# Design review: a minibinder against a bacterial DUF469 family protein

Target sequence: MNKRLRKKKRVGEFKELGFELRADLQPGLTESAVDALVDRLIDVVEARQLAFGGGGGGDDKLEGFVQRARRGSATEDDRAALAAFFERDESVVRHEIGALRDAWYGW

Starting binder sequence: MKTIIVVVDGKVEEVEVPAFIADYLERVAANRPASSRRGRFPISVPGLRIESADAELDEDNNRLVLTPRQ

The two are predicted to dock like this:
């Protein structure tokens, strides 16, 4: 019998919220160009003390999840910063920044 | 926190990363078509930064295995 996860409602406490991101990329980018884009994305993530994990979901696509690197929640300002990054980057054709969701309870 | 495996030059390292990010990567890897891909499996967490890696699921040990691309 698997150990049942204990649900704990954190009344009046900071939840640990994060958000998904997705980007459609210019067709035909080289591997080094995609690596460079990811490097720039990670720089933004790290500058805001966030953590990120991602992968490809199809050709010319990038997806992932962002949360705080330590305890605490990502914020709407963090979402806006990632949106602004994707808006300015020439390698990104379209993007979506997901709503804040609870990493503990939204799973 | 959850332990993932990172393989660099054939050397195996165990790395602890936020559990939800590890679970997210496992889900993406499990759903990924078997084809060559750009931007595969980047991760940035305290103590680990990889811009591109190949990902495998070690089903016998239920562990995510990342091999950074050179």
């Amino acid at each position: 019998m698997n150990k049942r996860l204990r649900k704990k409602k954190r009344v009046g406490e900071f939840k640990e919220l994060g958000f998904e991101l997705r980007a459609d990329l210019q067709p035909g980018l080289t591997e080094s160009a995609v690596d460079a884009l990811v490097d720039r994305l990670i720089d933004v993530v790290e500058a805001r003390q966030l953590a990120f994990g991602g992968g490809g979901g199809g050709d010319d696509k990038l997806e992932g999840f962002v949360q705080r690197a330590r305890r605490g929640s990502a914020t709407e300002d963090d979402r806006a910063a990632l949106a602004a990054f994707f808006e300015r980057d020439e390698s990104v054709v379209r993007h979506e920044i997901g709503a804040l969701r609870d990493a503990w309870y939204g799973w | 926190m959850k332990t993932i495996i990172v393989v660099v030059d054939g050397k195996v390292e165990e790395v602890e990363v936020p559990a939800f990010i590890a679970d997210y990567l496992e889900r993406v890897a499990a759903n990924r078509p078997a084809s060559s891909r750009r931007g595969r499996f980047p991760i940035s967490v305290p103590g680990l930064r990889i811009e591109s890696a190949d990902a495998e699921l070690d089903e016998d040990n239920n562990r995510l295995v990342l091999t950074p691309r050179q």

All structures and binding outcomes here are computed predictions, not measurements.

## 1. E51V

Given E51V, the variant is expected to surpass the starting design in binding the target. The binder's E51 sits in a loop against target V38 and D39, bringing like charges together. Valine keeps both contacts and adds target D35, so the gain probably reflects relief of repulsion beside this acidic helix. This variant becomes the baseline.

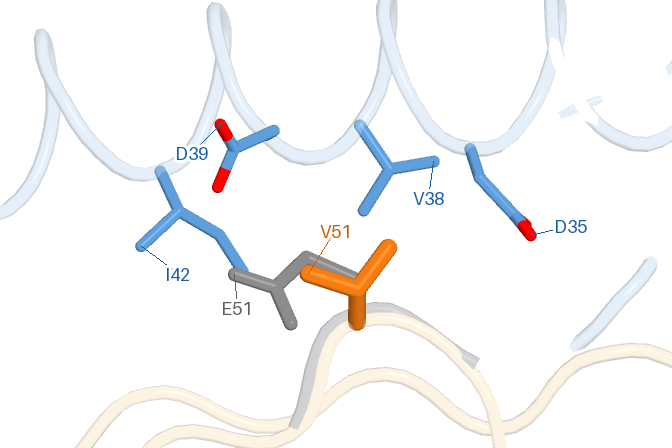
E51V beside target D35, V38, D39 and I42, with the old side chain gray, the new one orange and target residues blue. Dashes in these pictures mark polar contacts in a single prediction; the discussion ignores those that don't recur across predictions.

## 2. Y24I+R40D+S52H

If Y24I+R40D+S52H is introduced, the predicted verdict for binding is severe impairment. On the binder's helix, I24 loses tyrosine's contact with target W107, while loop residue H52 rests against target D35. Strand residue R40 gives up a salt bridge to target D35 and a backbone hydrogen bond to G56, and its replacement puts negative charge near target E31 and D35. That reversal is a plausible cause, though it is not tested alone. The baseline stands.

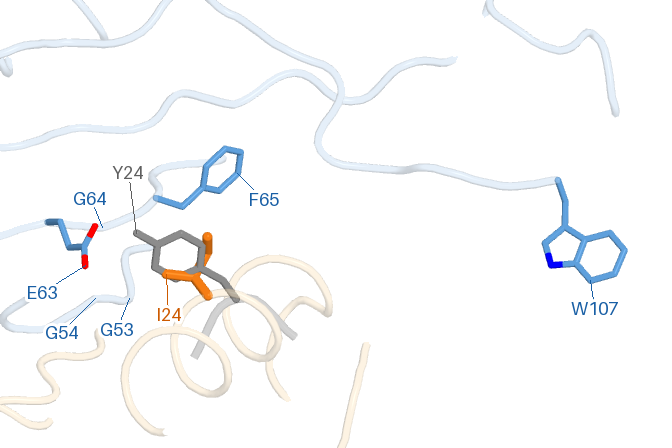
Y24I with target G64, F65 and W107.

## 3. P18T+I21V+R27Y

Status of P18T+I21V+R27Y: predicted affinity greatly diminished versus the baseline. Binder loop residue T18 gains contact with target F65, Q67, A103 and W104. In the helix, however, V21 keeps only target G53, losing F52, F65 and Q67, and Y27 loses arginine's contact with target W107. The helix may be less well seated, and none of these mutations is kept.

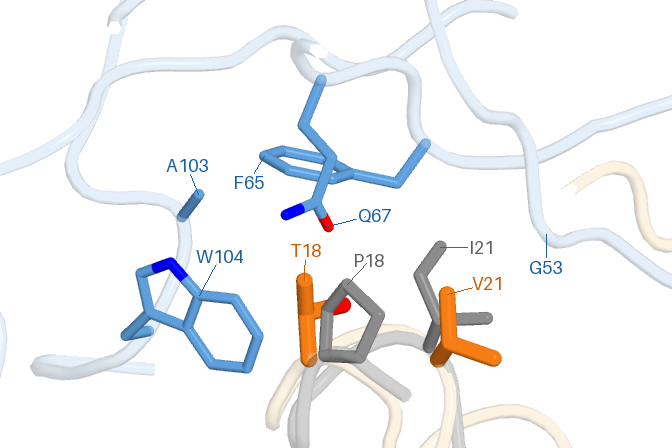
I21V and P18T near target G53, F65, Q67, A103 and W104, with the old binder laid onto the new pose.

## 4. I21P+F41L+R49Y

For I21P+F41L+R49Y, the computed call is far worse binding. The variant cannot be placed reliably, so its contacts are unknown. Proline may distort the binder's helix, and tyrosine cannot replace R49's salt bridges to target D39, D43 and E46. Binder F41's contact with target G55 may also suffer. The baseline is unchanged.

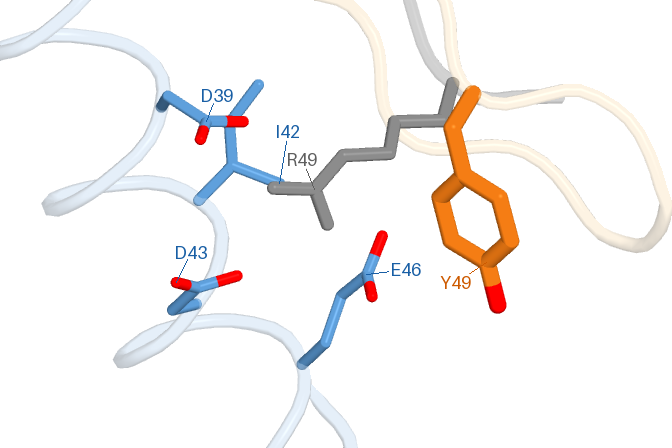
R49Y near target D39, I42, D43 and E46, with the variant laid onto the baseline's pose.

## 5. F20E+V45L+V51A

Given F20E+V45L+V51A, the variant is expected to fall far short of the baseline in binding. Helix residue E20 gains a salt bridge to target R101, but binder positions 20 and 24 both lose target W107. Strand position 45 stays peripheral, and A51 only grazes the target helix that valine rests against. Lost nonpolar contact may outweigh the new charge pair, and the set is dropped.

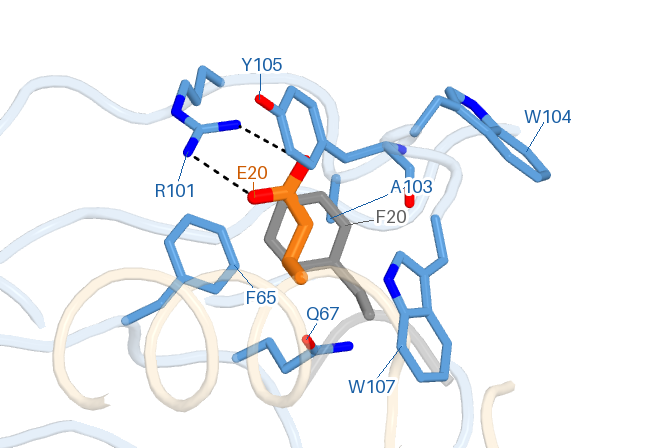
F20E with target F65, R101, A103 and W107.

## 6. G39A

If G39A is introduced, the predicted verdict for binding is essentially no change. The binder's loop glycine has no lasting target contact, and alanine merely brushes target G56, G57 and G58, apparently adding little. Binder Y24 loses target W107 without evident cost. The baseline keeps G39.

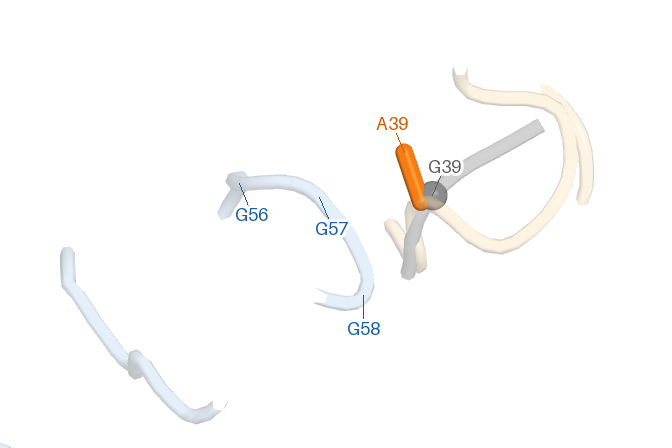
G39A beside target G56, G57 and G58.

## 7. I21H

Status of I21H: modelled affinity diminished versus the baseline. Binder I21 lies against target F52, G53, F65 and Q67. Histidine meets target A51, F52 and Q67 and hydrogen-bonds to the F65 backbone. That bond may not repay the cost of burying a polar ring where an aliphatic side chain fits. I21 stays.

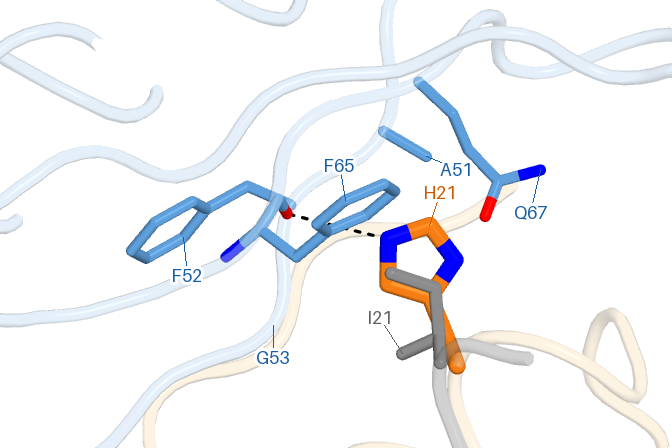
I21H with target A51, F52, G53, F65 and Q67.

## 8. Y24H+R32A+R49A

For Y24H+R32A+R49A, the predicted call is far worse binding. No dependable model of the complex emerges. In the baseline, binder Y24 touches target G64, F65 and W107, R49 pairs with the target's acidic helix, and loop residue R32 has no stable partner. The mutations at 24 and 49 are therefore the likelier causes, and the variant is set aside.

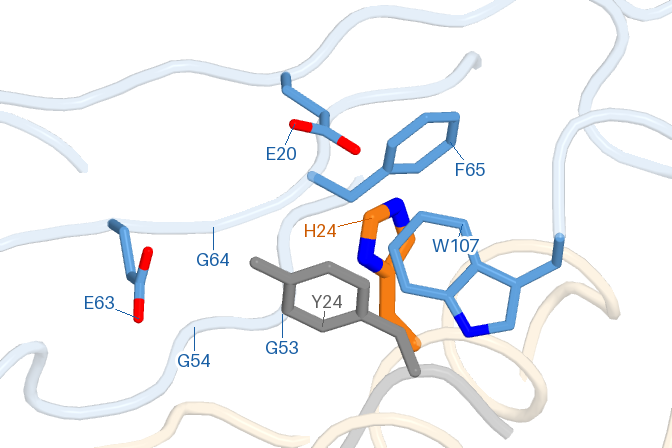
Y24H near target G64, F65 and W107, with the variant laid onto the baseline's pose.

## 9. L25F

Given L25F, the variant is expected to fall short of the baseline in binding. Either side chain at this helix position covers target G53 and G54, and binder F20 even gains target Q67. The contacts do not explain the loss, although a rigid ring may fit poorly so close to the target's backbone. L25 stays.

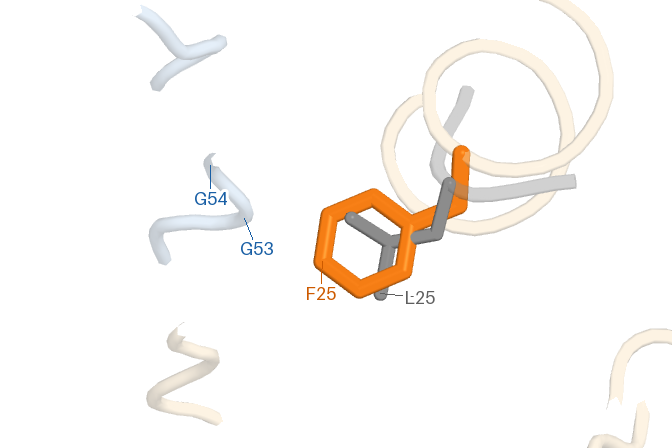
L25F against target G53 and G54.

## 10. I21L+R27K+P42A

If I21L+R27K+P42A is introduced, the predicted verdict for binding is improvement. Binder L21 trades target G53 for A51, and K27 only skims target W107. On the binder's strand, A42 sheds proline's packing against target V38, F52 and G54 but retains the backbone hydrogen bond to G54. Binder S52 also gains a hydrogen bond to target D35. Alanine may suit the strand better than proline, but this variant cannot apportion credit. All three mutations enter the baseline.

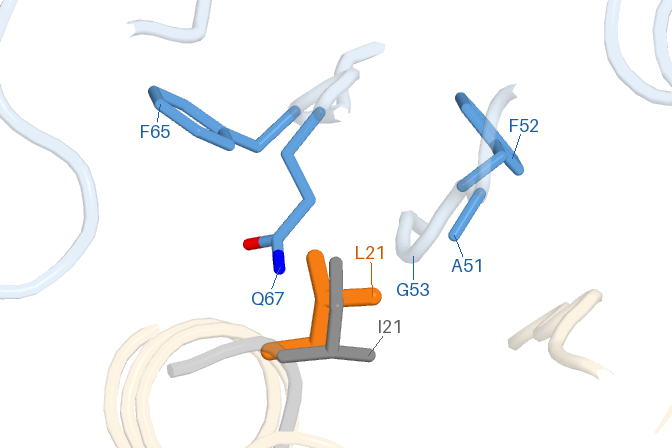
I21L with target A51, F52, G53, F65 and Q67.

## 11. P18L+A19K+V51M

Status of P18L+A19K+V51M: computed affinity diminished versus the baseline. Binder L18 settles against target Q67 as L21 loses it, and K19 makes a new contact from the helix to target W104. M51 keeps target D39 but loses D35 and V38. The new contacts seem not to compensate, and the baseline holds.

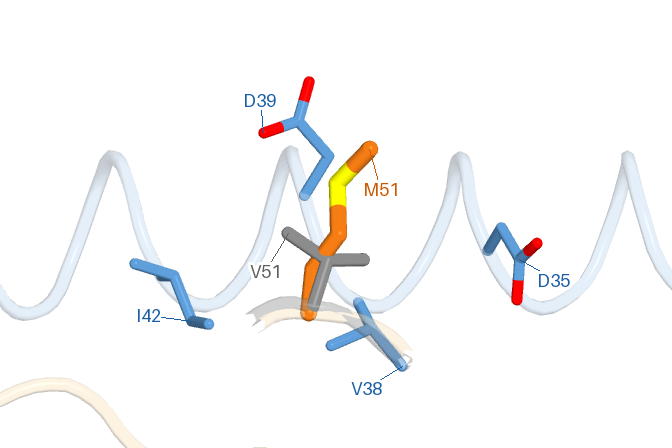
V51M beside target D35, V38, D39 and I42.

## 12. L21I

For L21I, the predicted call is no appreciable difference in binding. Isoleucine regains target G53 and gives up A51 and F65, while binder Y24 recovers target W107. This reversion suggests that the gain in variant 10 owes more to R27K, P42A or both. The baseline retains L21.

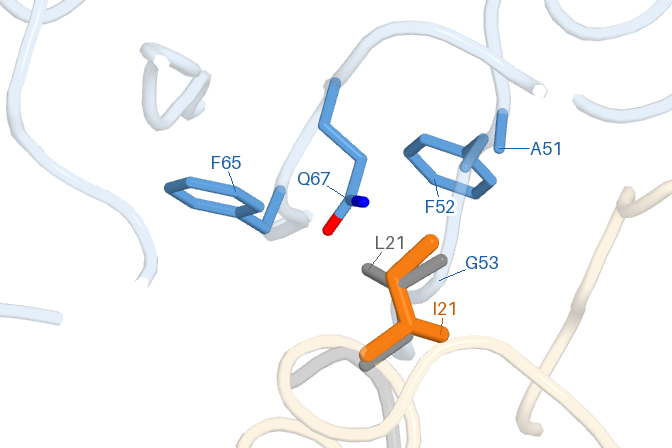
L21I with target A51, F52, G53, F65 and Q67.

## 13. F20A

Given F20A, the variant is expected to surpass the baseline in binding. Alanine loses the ring's contact with target F65 but keeps A103, and its backbone hydrogen-bonds to target W107. Binder Y24 now also touches W107 and hydrogen-bonds to the target's G64 backbone. Removing bulk plausibly lets the helix sit more snugly. F20A is carried forward.

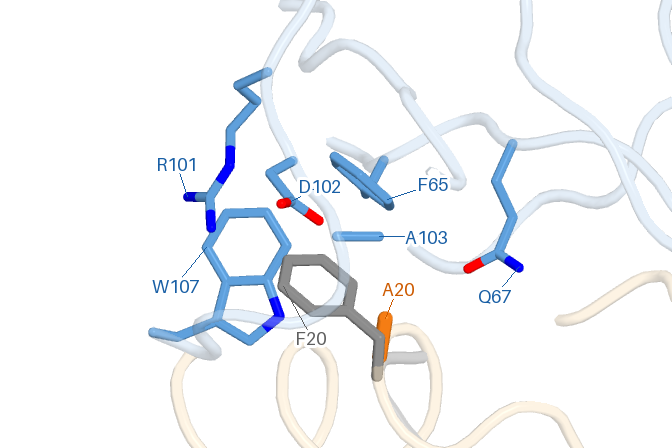
F20A with target F65, A103 and W107.

## 14. L21I

If L21I is introduced with A20 now in place, the predicted verdict for binding is little or no change. Isoleucine exchanges target A51 for G53 and keeps F52, F65 and Q67. The site appears to accept either isomer, and L21 remains.

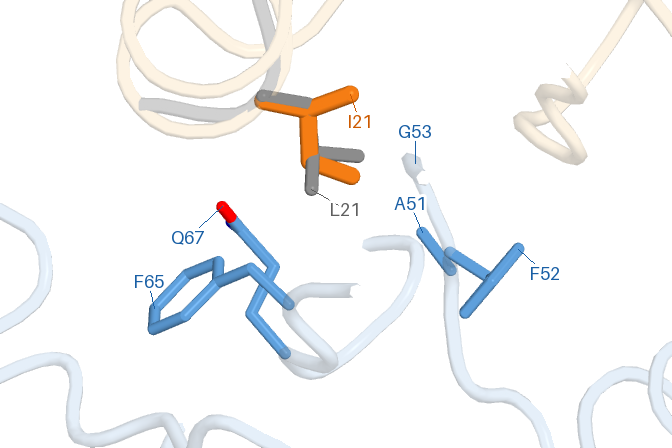
L21I among target A51, F52, G53, F65 and Q67.

## 15. Y24F+S36R+R69K

Status of Y24F+S36R+R69K: predicted affinity about level with the baseline. Binder F24 lacks the hydrogen bond to target G64 but still touches G64, F65 and W107 and adds E20, G54 and E63, which may compensate. In the binder's loops, R36 loses serine's faint contact with target G58, and K69 loses the salt bridge to target E31. The set is not adopted.

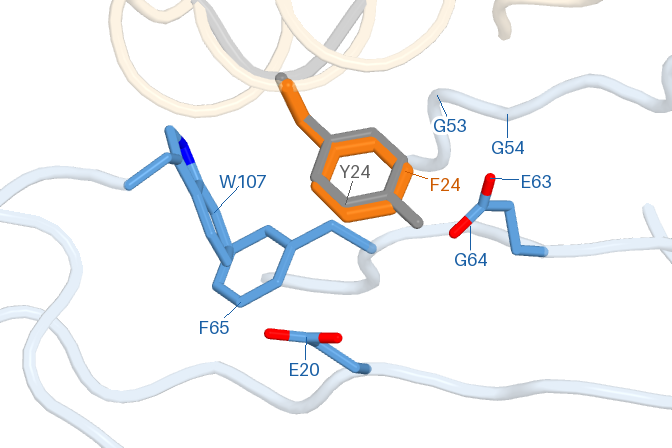
Y24F with target E20, G54, E63, G64, F65 and W107.

## 16. A20L+A42L+S52T

For A20L+A42L+S52T, the computed call is far worse binding. Binder L20 adds contact with target F65, and L42 with target V38, F52 and G54. Yet hydrogen bonds disappear from binder position 20 to target W107, from Y24 to target G64 and from position 52 to target D35. Added bulk may disturb the fit, though no single mutation can be blamed. The baseline stands.

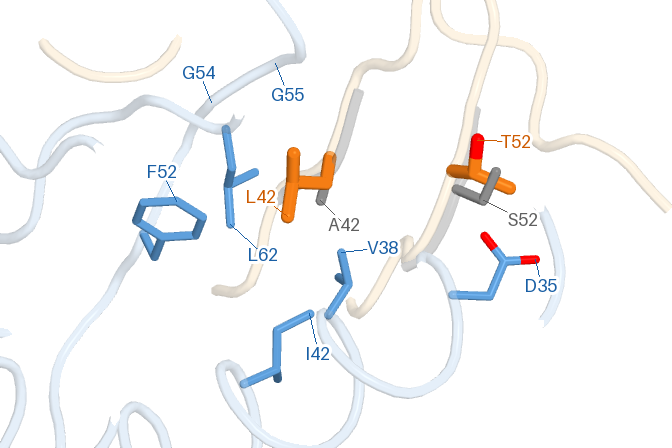
A42L and S52T with target D35, V38, F52 and G54.

## 17. L25M

Given L25M, the variant is expected to roughly equal the baseline in binding. Methionine keeps target G53 but loses G54, while binder Y24 gains target E20 and binder F41 gains target G55. A flexible chain may fit where phenylalanine's ring does not. L25 is retained.

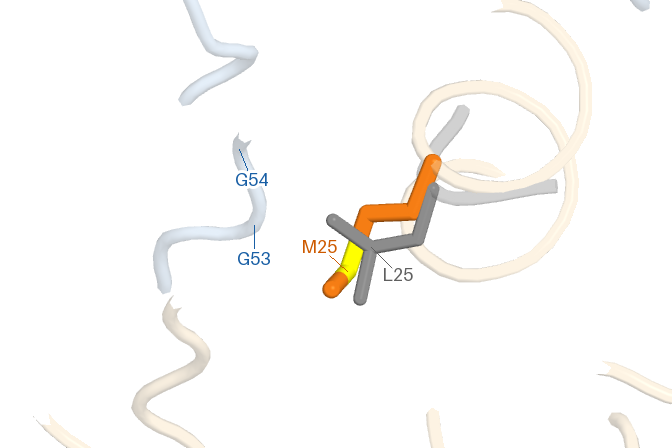
L25M against target G53 and G54.

## The final design and what the target favors

The best design is variant 13, which carries F20A+I21L+R27K+P42A+E51V. It is predicted to bind far better than the starting design, and its interface is modelled with confidence.

Final binder sequence: MKTIIVVVDGKVEEVEVPAALADYLEKVAANRPASSRRGRFAISVPGLRIVSADAELDEDNNRLVLTPRQ

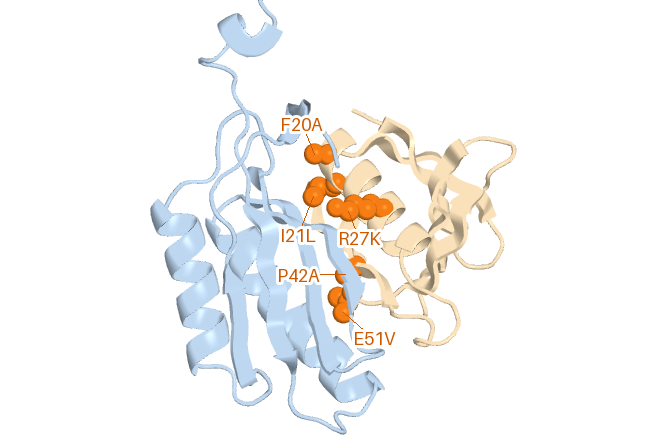
The final complex, with the target pale blue, the binder pale orange and side chains that differ from the start as orange spheres.

On the binder's helix, the predictions favor a small residue at 20, beside target A103 and W107, and leucine or isoleucine at 21, against target F52 and Q67. Position 24 appears to suit tyrosine or phenylalanine over target G64, F65 and W107. Position 25 accepts leucine or methionine over the target's glycine-rich strand.

Along that strand, binder R40, A42 and S44 pair backbone to backbone with target G56, G54 and F52. Alanine seems sufficient at 42, although it is never tested alone.

Facing the target's acidic helix, the predictions favor valine over glutamate at binder position 51. The best model also has binder R40 paired with target E31 and D35, binder R49 with target D39, D43 and E46, and binder S52 hydrogen-bonded to target D35. Every variant that replaces either arginine fares far worse, though always alongside other mutations.

The predictions argue against negative charge near that helix, histidine at 21 and phenylalanine at 20 or 25. Less directly, they disfavor proline or valine at 21 and leucine at 20 or 42. Extra contact alone is a poor guide here: the favored side chains appear to be those compact enough to leave the helix seated and the interface hydrogen bonds intact.